Side-chain swaps in a minibinder against a DUF2383 protein

The starting design is an 81-residue helical minibinder that lays its first two helices against a DUF2383 domain-containing protein from Bacillota. All complexes described here are models, and every binding outcome is a prediction drawn from them rather than a measurement.

Target sequence: MVEPDTIKLLRECDAGIKMGISSIEEVLEYVHEKKLYQCLSDCMEKHEKLEKEIQEILKEYQDEGKEPGMMAKGMSWVKTNVRLVWNESDATIADLITDGCNMGVKSLGRYLNEYPEAEWKVKEIARKLIRLEEKLAEDLRIYL

Starting binder sequence: SGVEALYEQLANILIEQVYIIREFAKSDDEDKIKMAEKVVKQILEIVDEAEEKKETGASEEAVQELVDEAQRILEDLKAMQ

Co-folded model of the target and the binder:
């Protein structure tokens, strides 16, 4: 049976937002500048609000959502932690998170193209995520 | 699928390598520090190759070769612990 585009897009948003939250959580303890810490924390809170919206919609569809894939989580963790072995600088953190933002924007853009029949409110969640990732990448540029 | 299991295996091998090189980087042993520097570069190259292979739909055989390479590096690290 073919699943609706709405549910497929919603699952990918769920996986993407969980990955984003996890990625920020992983680096917060290494951040030196208070302003960078606040920038990342504020963005994580915005992701958590979207996660709640996603969970409410998933509940309406009686769908369990989607966890990030084990490879994606593992490779992200590896890249973060290997880059921090010698250099626990704010610039390294900004570089890592910016790469994650750019990958997220690319992936969400592809999903929006792939699932064109998705309900508008789920498409809008995907677009909010893209805007959050774009804004974070912009705000991090001064720390690169 | 078999390919997905190989990527998960690869990720686990690389994670284990990271834990070892963190300890090597903290040591006063010059050989361990040099090994950590070398393996950091190898890990990043393997991650890049893995991501490219996944995006292009590489064969199980190609992914297995990457797993085997990562496993050999892990064995070298364990021998120095």
């Amino acid at each position: 049976m073919v699943e609706p585009d709405t549910i497929k897009l919603l699952r990918e948003c769920d996986a993407g937002i969980k990955m984003g939250i996890s990625s920020i959580e992983e680096v917060l303890e290494y951040v030196h500048e208070k302003k960078l810490y606040q920038c990342l924390s504020d963005c994580m809170e915005k992701h958590e609000k979207l996660e709640k919206e996603i969970q409410e919609i998933l509940k309406e569809y009686q769908d369990e959502g989607k966890e990030p894939g084990m490879m994606a989580k593992g490779m992200s963790w590896v890249k973060t932690n290997v880059r921090l072995v010698w250099n626990e600088s704010d610039a390294t953190i900004a570089d890592l998170i910016t790469d994650g933002c750019n990958m997220g924007v690319k992936s969400l853009g592809r999903y929006l193209n792939e699932y064109p029949e998705a309900e508008w409110k789920v498409k809008e969640i995907a677009r909010k995520l893209i805007r959050l990732e774009e804004k974070l990448a912009e705000d991090l540029r001064i720390y690169l | 699928s078999g390919v997905e299991a190989l990527y998960e295996q690869l990720a686990n091998i690389l994670i284990e390598q990271v834990y070892i090189i963190r300890e090597f980087a903290k040591s006063d042993d010059e050989d361990k520090i040099k090994m950590a520097e070398k393996v950091v570069k190898q890990i990043l190259e393997i991650v890049d190759e893995a991501e490219e292979k996944k995006e292009t739909g590489a064969s199980e055989e190609a992914v297995q070769e990457l797993v085997d390479e990562a496993q050999r590096i892990l064995e070298d690290l364990k021998a120095m612990q």

The site is helical and largely nonpolar. From the binder's first helix, Tyr7, Glu8 and Leu10 meet the target's Met71, Met70 and Met75 respectively, while Leu14, Ile15, Val18 and Tyr19 gather around target Trp77 and Val78. The binder's second helix runs from target Trp86 past Val82 to Met71, and its Glu51 forms a salt bridge with target Lys79. Each step makes one or two swaps in the current lead, the best binder up to that point.

When A25S + K54D is introduced into the starting design, predicted binding improves. Ser25 on the binder's first helix keeps alanine's contact with target Trp86, and Asp54 on the second stays against target Met71, as lysine did. Binder Ala50 gains contact with target Met75, while binder Val18 and Val47 lose target Asn81 and Lys79 respectively. These contacts do not explain the gain, and neither swap can be credited alone. The variant becomes the current lead.

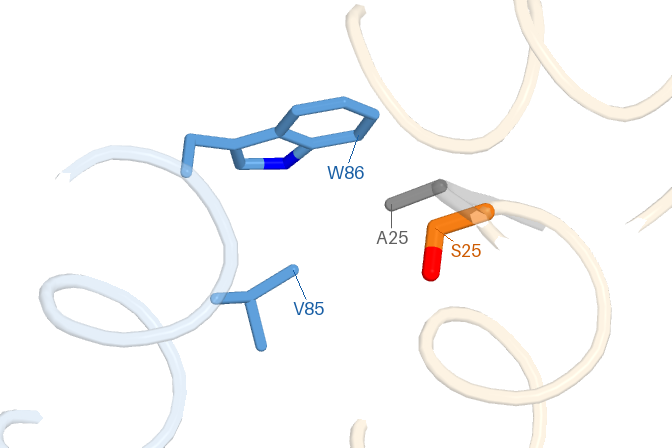
A25S is shown near target Val85 and Trp86, with the old side chain gray, the new one orange and target residues blue. The close-ups each come from a single predicted structure, whose polar contacts are dashed; the text follows the consensus of the predictions, so the two can differ.

A36E + A50E pushes predicted binding sharply downward. Both swaps put a charged side chain in place of a small one on the second helix. Glu36 loses alanine's contact with target Trp86, while Glu50 reaches target Met71 as well as Met75. The binder settles differently, separating its Ser25 from Trp86 and its Asp54 from Met71, and breaking a salt bridge between its Glu55 and target Lys106. Carboxylates probably suit these nonpolar surroundings poorly, and the pair is dropped.

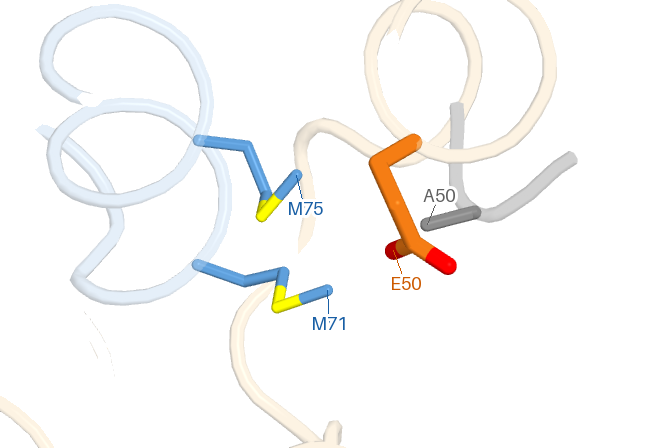
A50E is shown with target Met71 and Met75.

The modeled interaction of the A11S + V40S variant gains strength over the current lead. On the first helix, Ala11 rested against target Met70, whereas Ser11 only grazes Met70, Met71, Gly74 and Met75. On the second, Ser40 gives up valine's contact with target Val82 but stays against Trp86 and hydrogen-bonds to it. Binder Leu44 also reaches target Lys79, although the Glu55 bridge to Lys106 is lost. A hydroxyl partner for the indole NH is a plausible source of the gain, but the swaps are not separated. Both are carried forward.

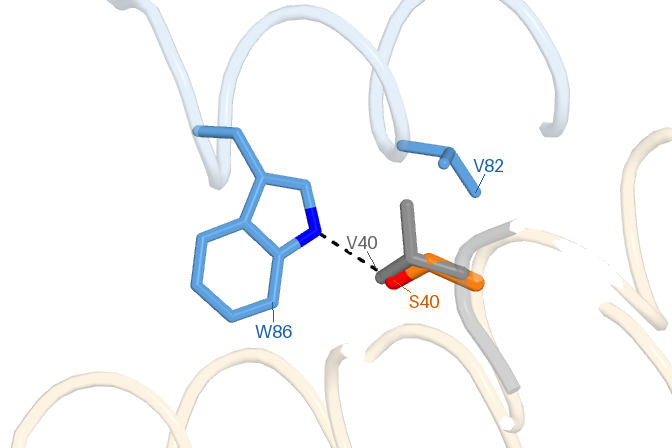
V40S is shown with target Val82 and Trp86.

With S40V + D54Y in the current lead, predicted binding declines steeply. The restored Val40 touches target Val82 and Trp86 but cannot make the hydrogen bond, and Tyr54 lies against target Met71 as aspartate did. Binder Arg22 and Leu44 lose target Val85 and Lys79 respectively. The result fits a useful role for serine at 40, though the bulky tyrosine may share the blame. Neither swap is kept.

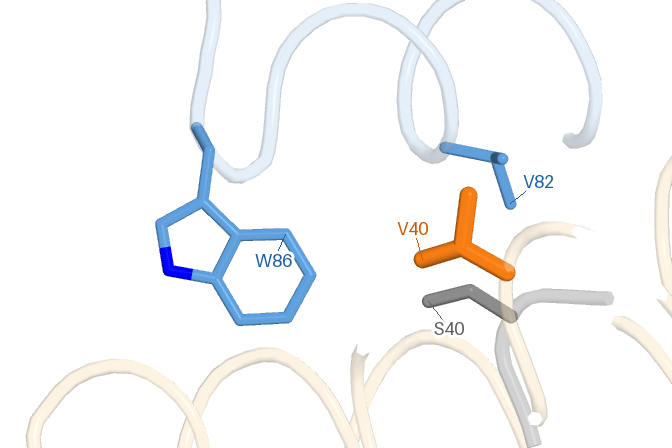
S40V is shown with target Val82 and Trp86.

L44M leaves predicted binding essentially where it was. Methionine on the binder's second helix meets target Lys79 and Val82 just as leucine does, suggesting that either sizable nonpolar side chain can fill this space. Leu44 stays.

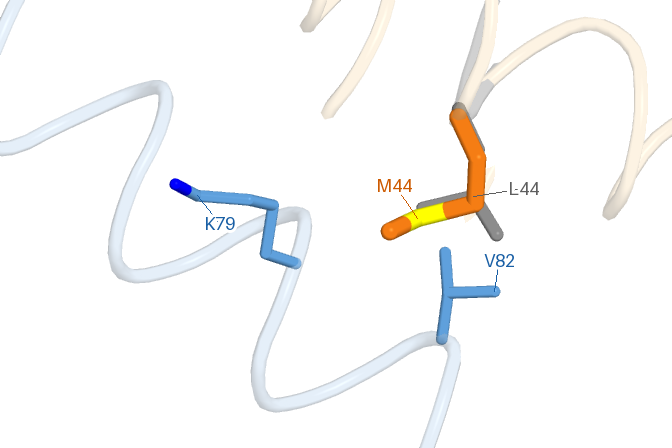
L44M is shown with target Lys79 and Val82.

The A36R + I43V variant loses computed strength against the current lead. Val43, on the second helix, preserves isoleucine's contact with target Val82. Arg36, however, has no lasting hold on the target, and binder Ser25 again comes away from Trp86. Glutamate and arginine at 36 accompany the same losses at Trp86, which suggests a problem of size or polarity rather than the sign of the charge. The pair is set aside.

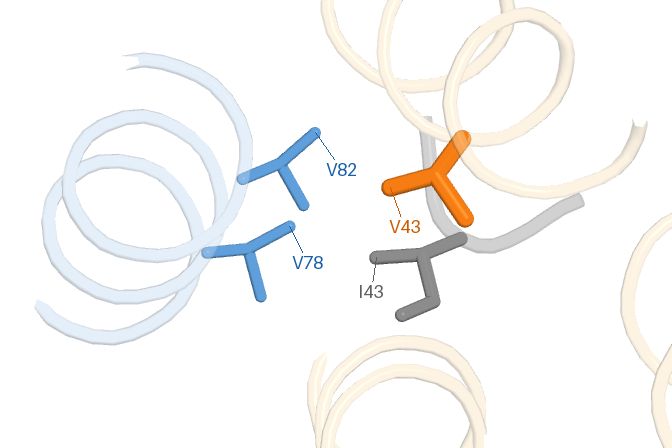
I43V is shown with target Val78 and Val82.

When E37V is introduced, predicted binding holds steady. Both glutamate and valine lie against target Trp86 from the binder's second helix, so the contact does not appear to need a negative charge. The current lead is unchanged.

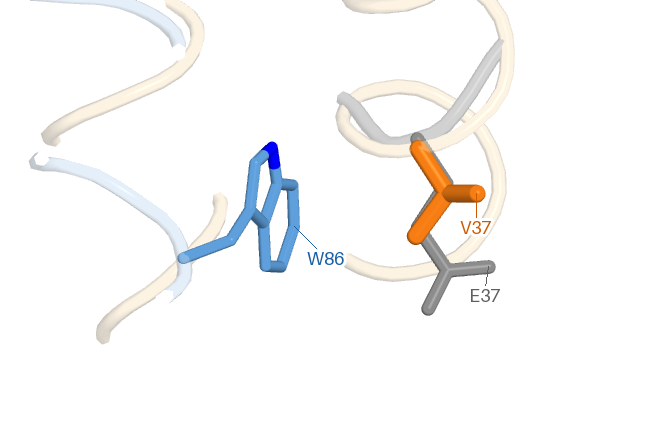
E37V is shown with target Trp86.

V47Q + A50F moves predicted binding downward. Midway along the second helix, Gln47 retains valine's contacts with target Met75, Val78 and Lys79 and adds a hydrogen bond to the Met75 backbone. Phe50 extends from Met75 to Met71, and binder Ser11 and Ile15 gain target Met71 and Val78 respectively. However, Lys79 loses both its contact with binder Leu44 and its salt bridge with binder Glu51, which also leaves Met71. The larger side chains may crowd their neighbors, and they are not retained.

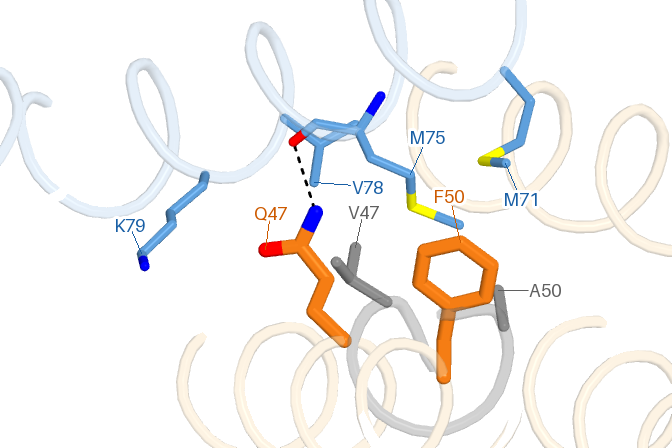
V47Q + A50F is shown with target Met71, Met75, Val78 and Lys79.

The modeled interaction of S11Y + S40M is weaker than that of the current lead. Tyr11 replaces serine's glancing contacts with firmer ones to target Met70, Gly74 and Val78, while binder Val18 loses Val78 and binder Glu51 loses Met71. Met40 touches target Val82 and Trp86 but, like valine, lacks the hydrogen bond. That loss is a possible cause, though tyrosine's effect is not isolated. Both serines remain.

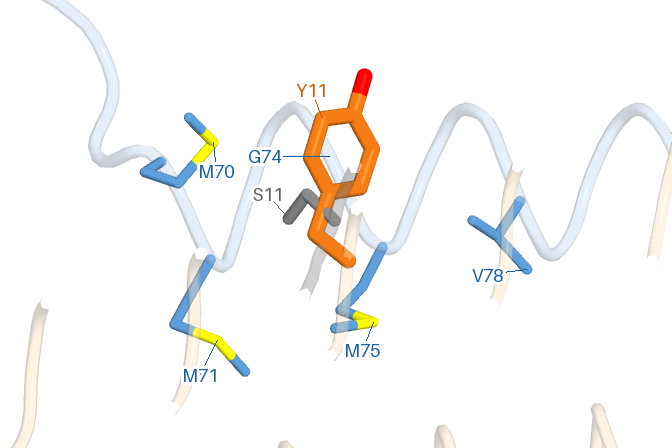
S11Y is shown with target Met70, Met71, Gly74, Met75 and Val78.

On introducing S11I + D54H, predicted binding stays about level. Ile11 sits firmly against target Met70, Met71, Gly74 and Met75, which serine only brushes, and His54 keeps aspartate's contact with Met71. Binder Glu51 trades Met71 for Met75, and binder Val18 loses target Val78. The gains and losses may offset one another, and the pair is not adopted.

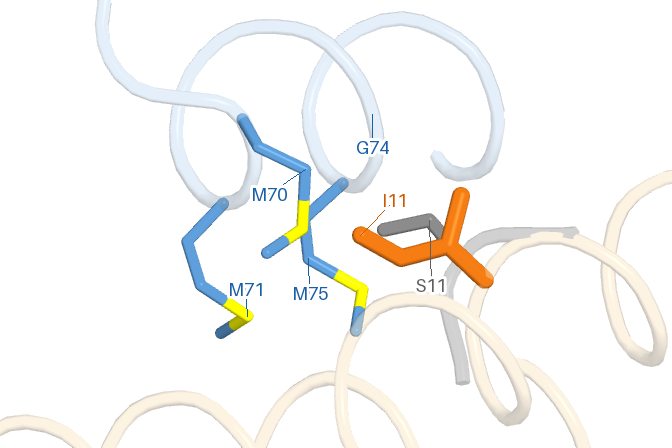
S11I is shown with target Met70, Met71, Gly74 and Met75.

E8P + L44A sends predicted binding downward. Pro8 keeps glutamate's contact with target Met70, but Ala44 falls short of target Lys79 and Val82, which leucine and methionine both reach. Binder Val18 and Val47 also lose target Val78, and binder Glu51 loses Met71. A gap at 44 is a likely cost, and proline could also disturb the first helix. The variant is discarded.

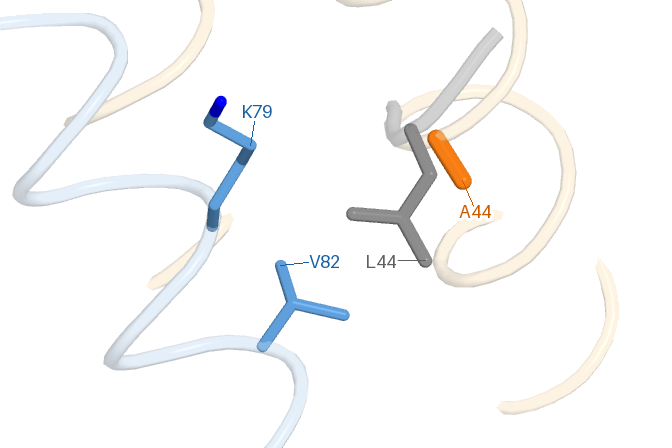
L44A is shown with target Lys79 and Val82.

The I33L variant keeps the predicted strength of the current lead. Isoleucine and leucine at this second-helix position both only skim target Trp86, so a change of branching probably has little to act on. Ile33 stays.

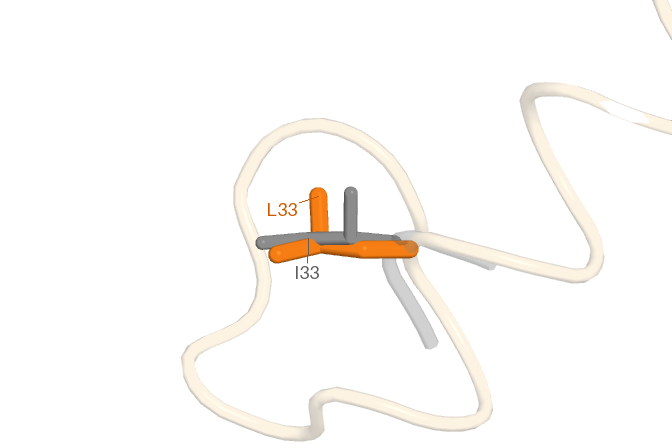
I33L is shown with no target residue near enough to be drawn.

When Y7H + I15Y enters the first helix, predicted binding holds steady. His7 preserves tyrosine's contact with target Met71. Tyr15 keeps isoleucine's contact with target Trp77 and spreads to Gly74 and Val78, while binder Glu51 gains Met75. The wider coverage brings no clear net benefit, and the current lead stands.

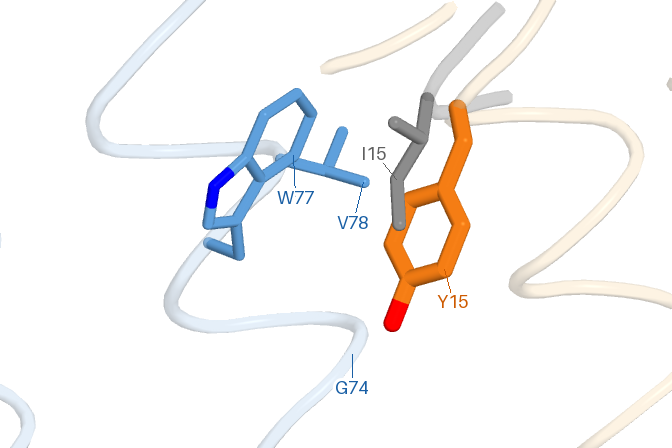
I15Y is shown with target Gly74, Trp77 and Val78.

E51F pushes predicted binding upward. Glutamate at this second-helix position touched target Met71 and formed the salt bridge with Lys79. Phenylalanine gives up the bridge and lies against target Met71, Met75 and Met103. Flexible, sulfur-containing methionines fit well around aromatic rings, and covering this cluster appears to be worth more than the ion pair. Because the swap is made alone, the gain can be assigned to it, and the variant becomes the current lead.

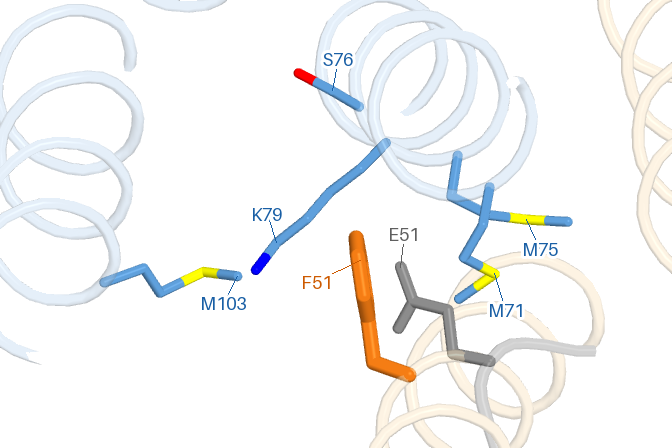
E51F is shown with target Met71, Met75, Ser76, Lys79 and Met103.

The S25F + A50I variant loses modeled strength against the current lead. Phe25 adds target Val85 to serine's contact with Trp86, and Ile50 adds target Met71 to alanine's contact with Met75. Meanwhile, binder Ala36 leaves Trp86, the hydrogen bond from binder Ser40 breaks, and binder Val47 loses target Val78. The added bulk may displace the small residues around the tryptophan. Neither swap is kept.

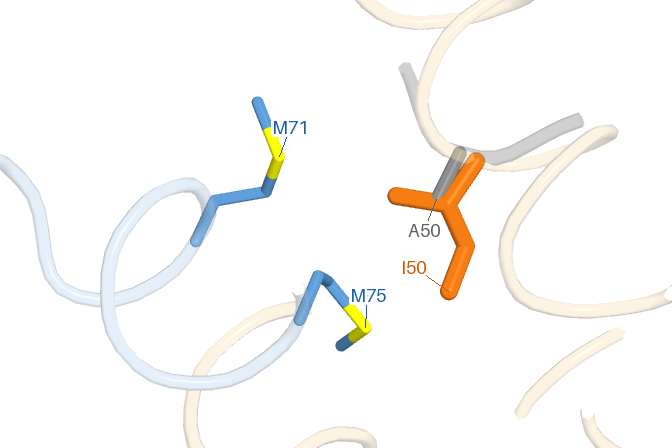
A50I is shown with target Met71 and Met75.

With E8D + R22Y introduced, predicted binding declines. On the first helix, Asp8 still touches target Met70 as glutamate does. Tyr22 exchanges arginine's hydrogen bond to target Asn81 for contact with Val85. The lost bond may explain the decline, although shortening the side chain at 8 could contribute. The current lead is retained.

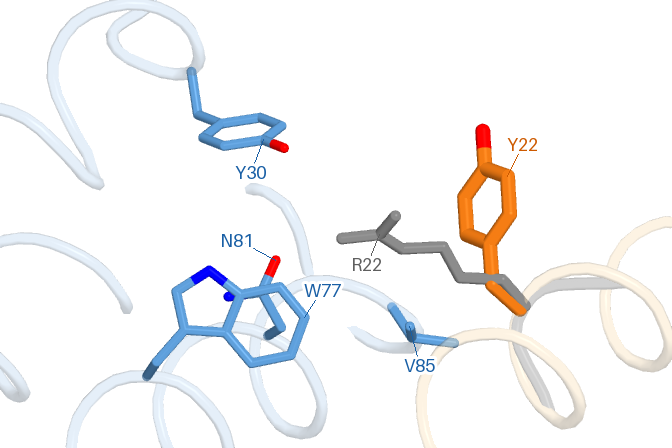
R22Y is shown with target Tyr30, Trp77, Asn81 and Val85.

E37R + K78R has no appreciable effect on predicted binding. Arg37 lies against target Trp86 as glutamate and valine do, again suggesting indifference to charge. Binder position 78, on the third helix, has no sustained target contact as either lysine or arginine. The pair is not carried forward.

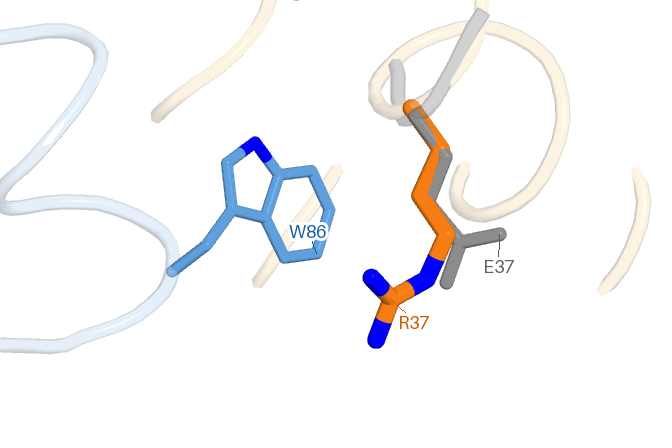
E37R is shown with target Trp86.

The best design overall carries A11S + A25S + V40S + E51F + K54D. It is predicted to bind far better than the starting design, and its interface is modeled with confidence.

Final binder sequence: SGVEALYEQLSNILIEQVYIIREFSKSDDEDKIKMAEKVSKQILEIVDEAFEKDETGASEEAVQELVDEAQRILEDLKAMQ

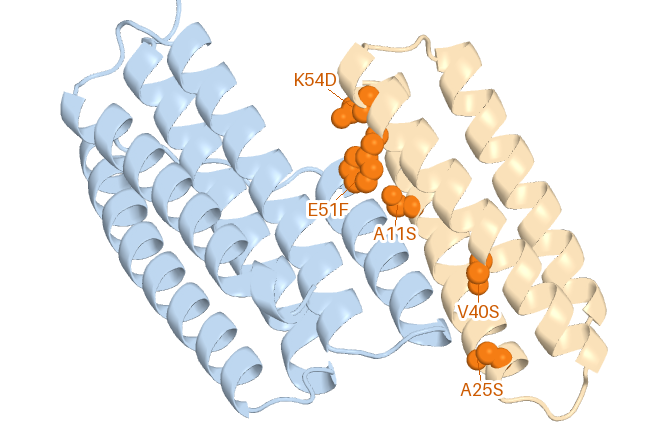
The final complex is shown with the target pale blue, the binder pale orange and the side chains that differ from the start as orange spheres.

Against this target, the predictions favor an aromatic ring at binder position 51, covering the target's Met71, Met75 and Met103. Around target Trp86 they favor small binder side chains, namely Ser25, Ala36 and a hydrogen-bonding Ser40, although this evidence comes from paired swaps. Between these ends, binder Leu14, Ile15, Val18, Tyr19, Ile43 and Val47 cover the target's Met75, Trp77, Val78 and Val82, and position 44 is served by leucine or methionine. In the final model, binder Arg22 hydrogen-bonds to target Asn81, and binder Glu55 forms salt bridges with target Lys106 and Arg110. Binder positions 33 and 37 tolerate the replacements tried.

The changes to avoid, each seen only within a pair predicted to weaken binding, are long charged residues at binder position 36, enlargement of Ala50 or Ser25, alanine at 44, proline or aspartate at 8, glutamine at 47, tyrosine at 11 or 54, and loss of the hydrogen bonds from 22 and 40. Added bulk appears to pay off at the methionine cluster reached from position 51, while elsewhere it often comes at the expense of neighboring contacts.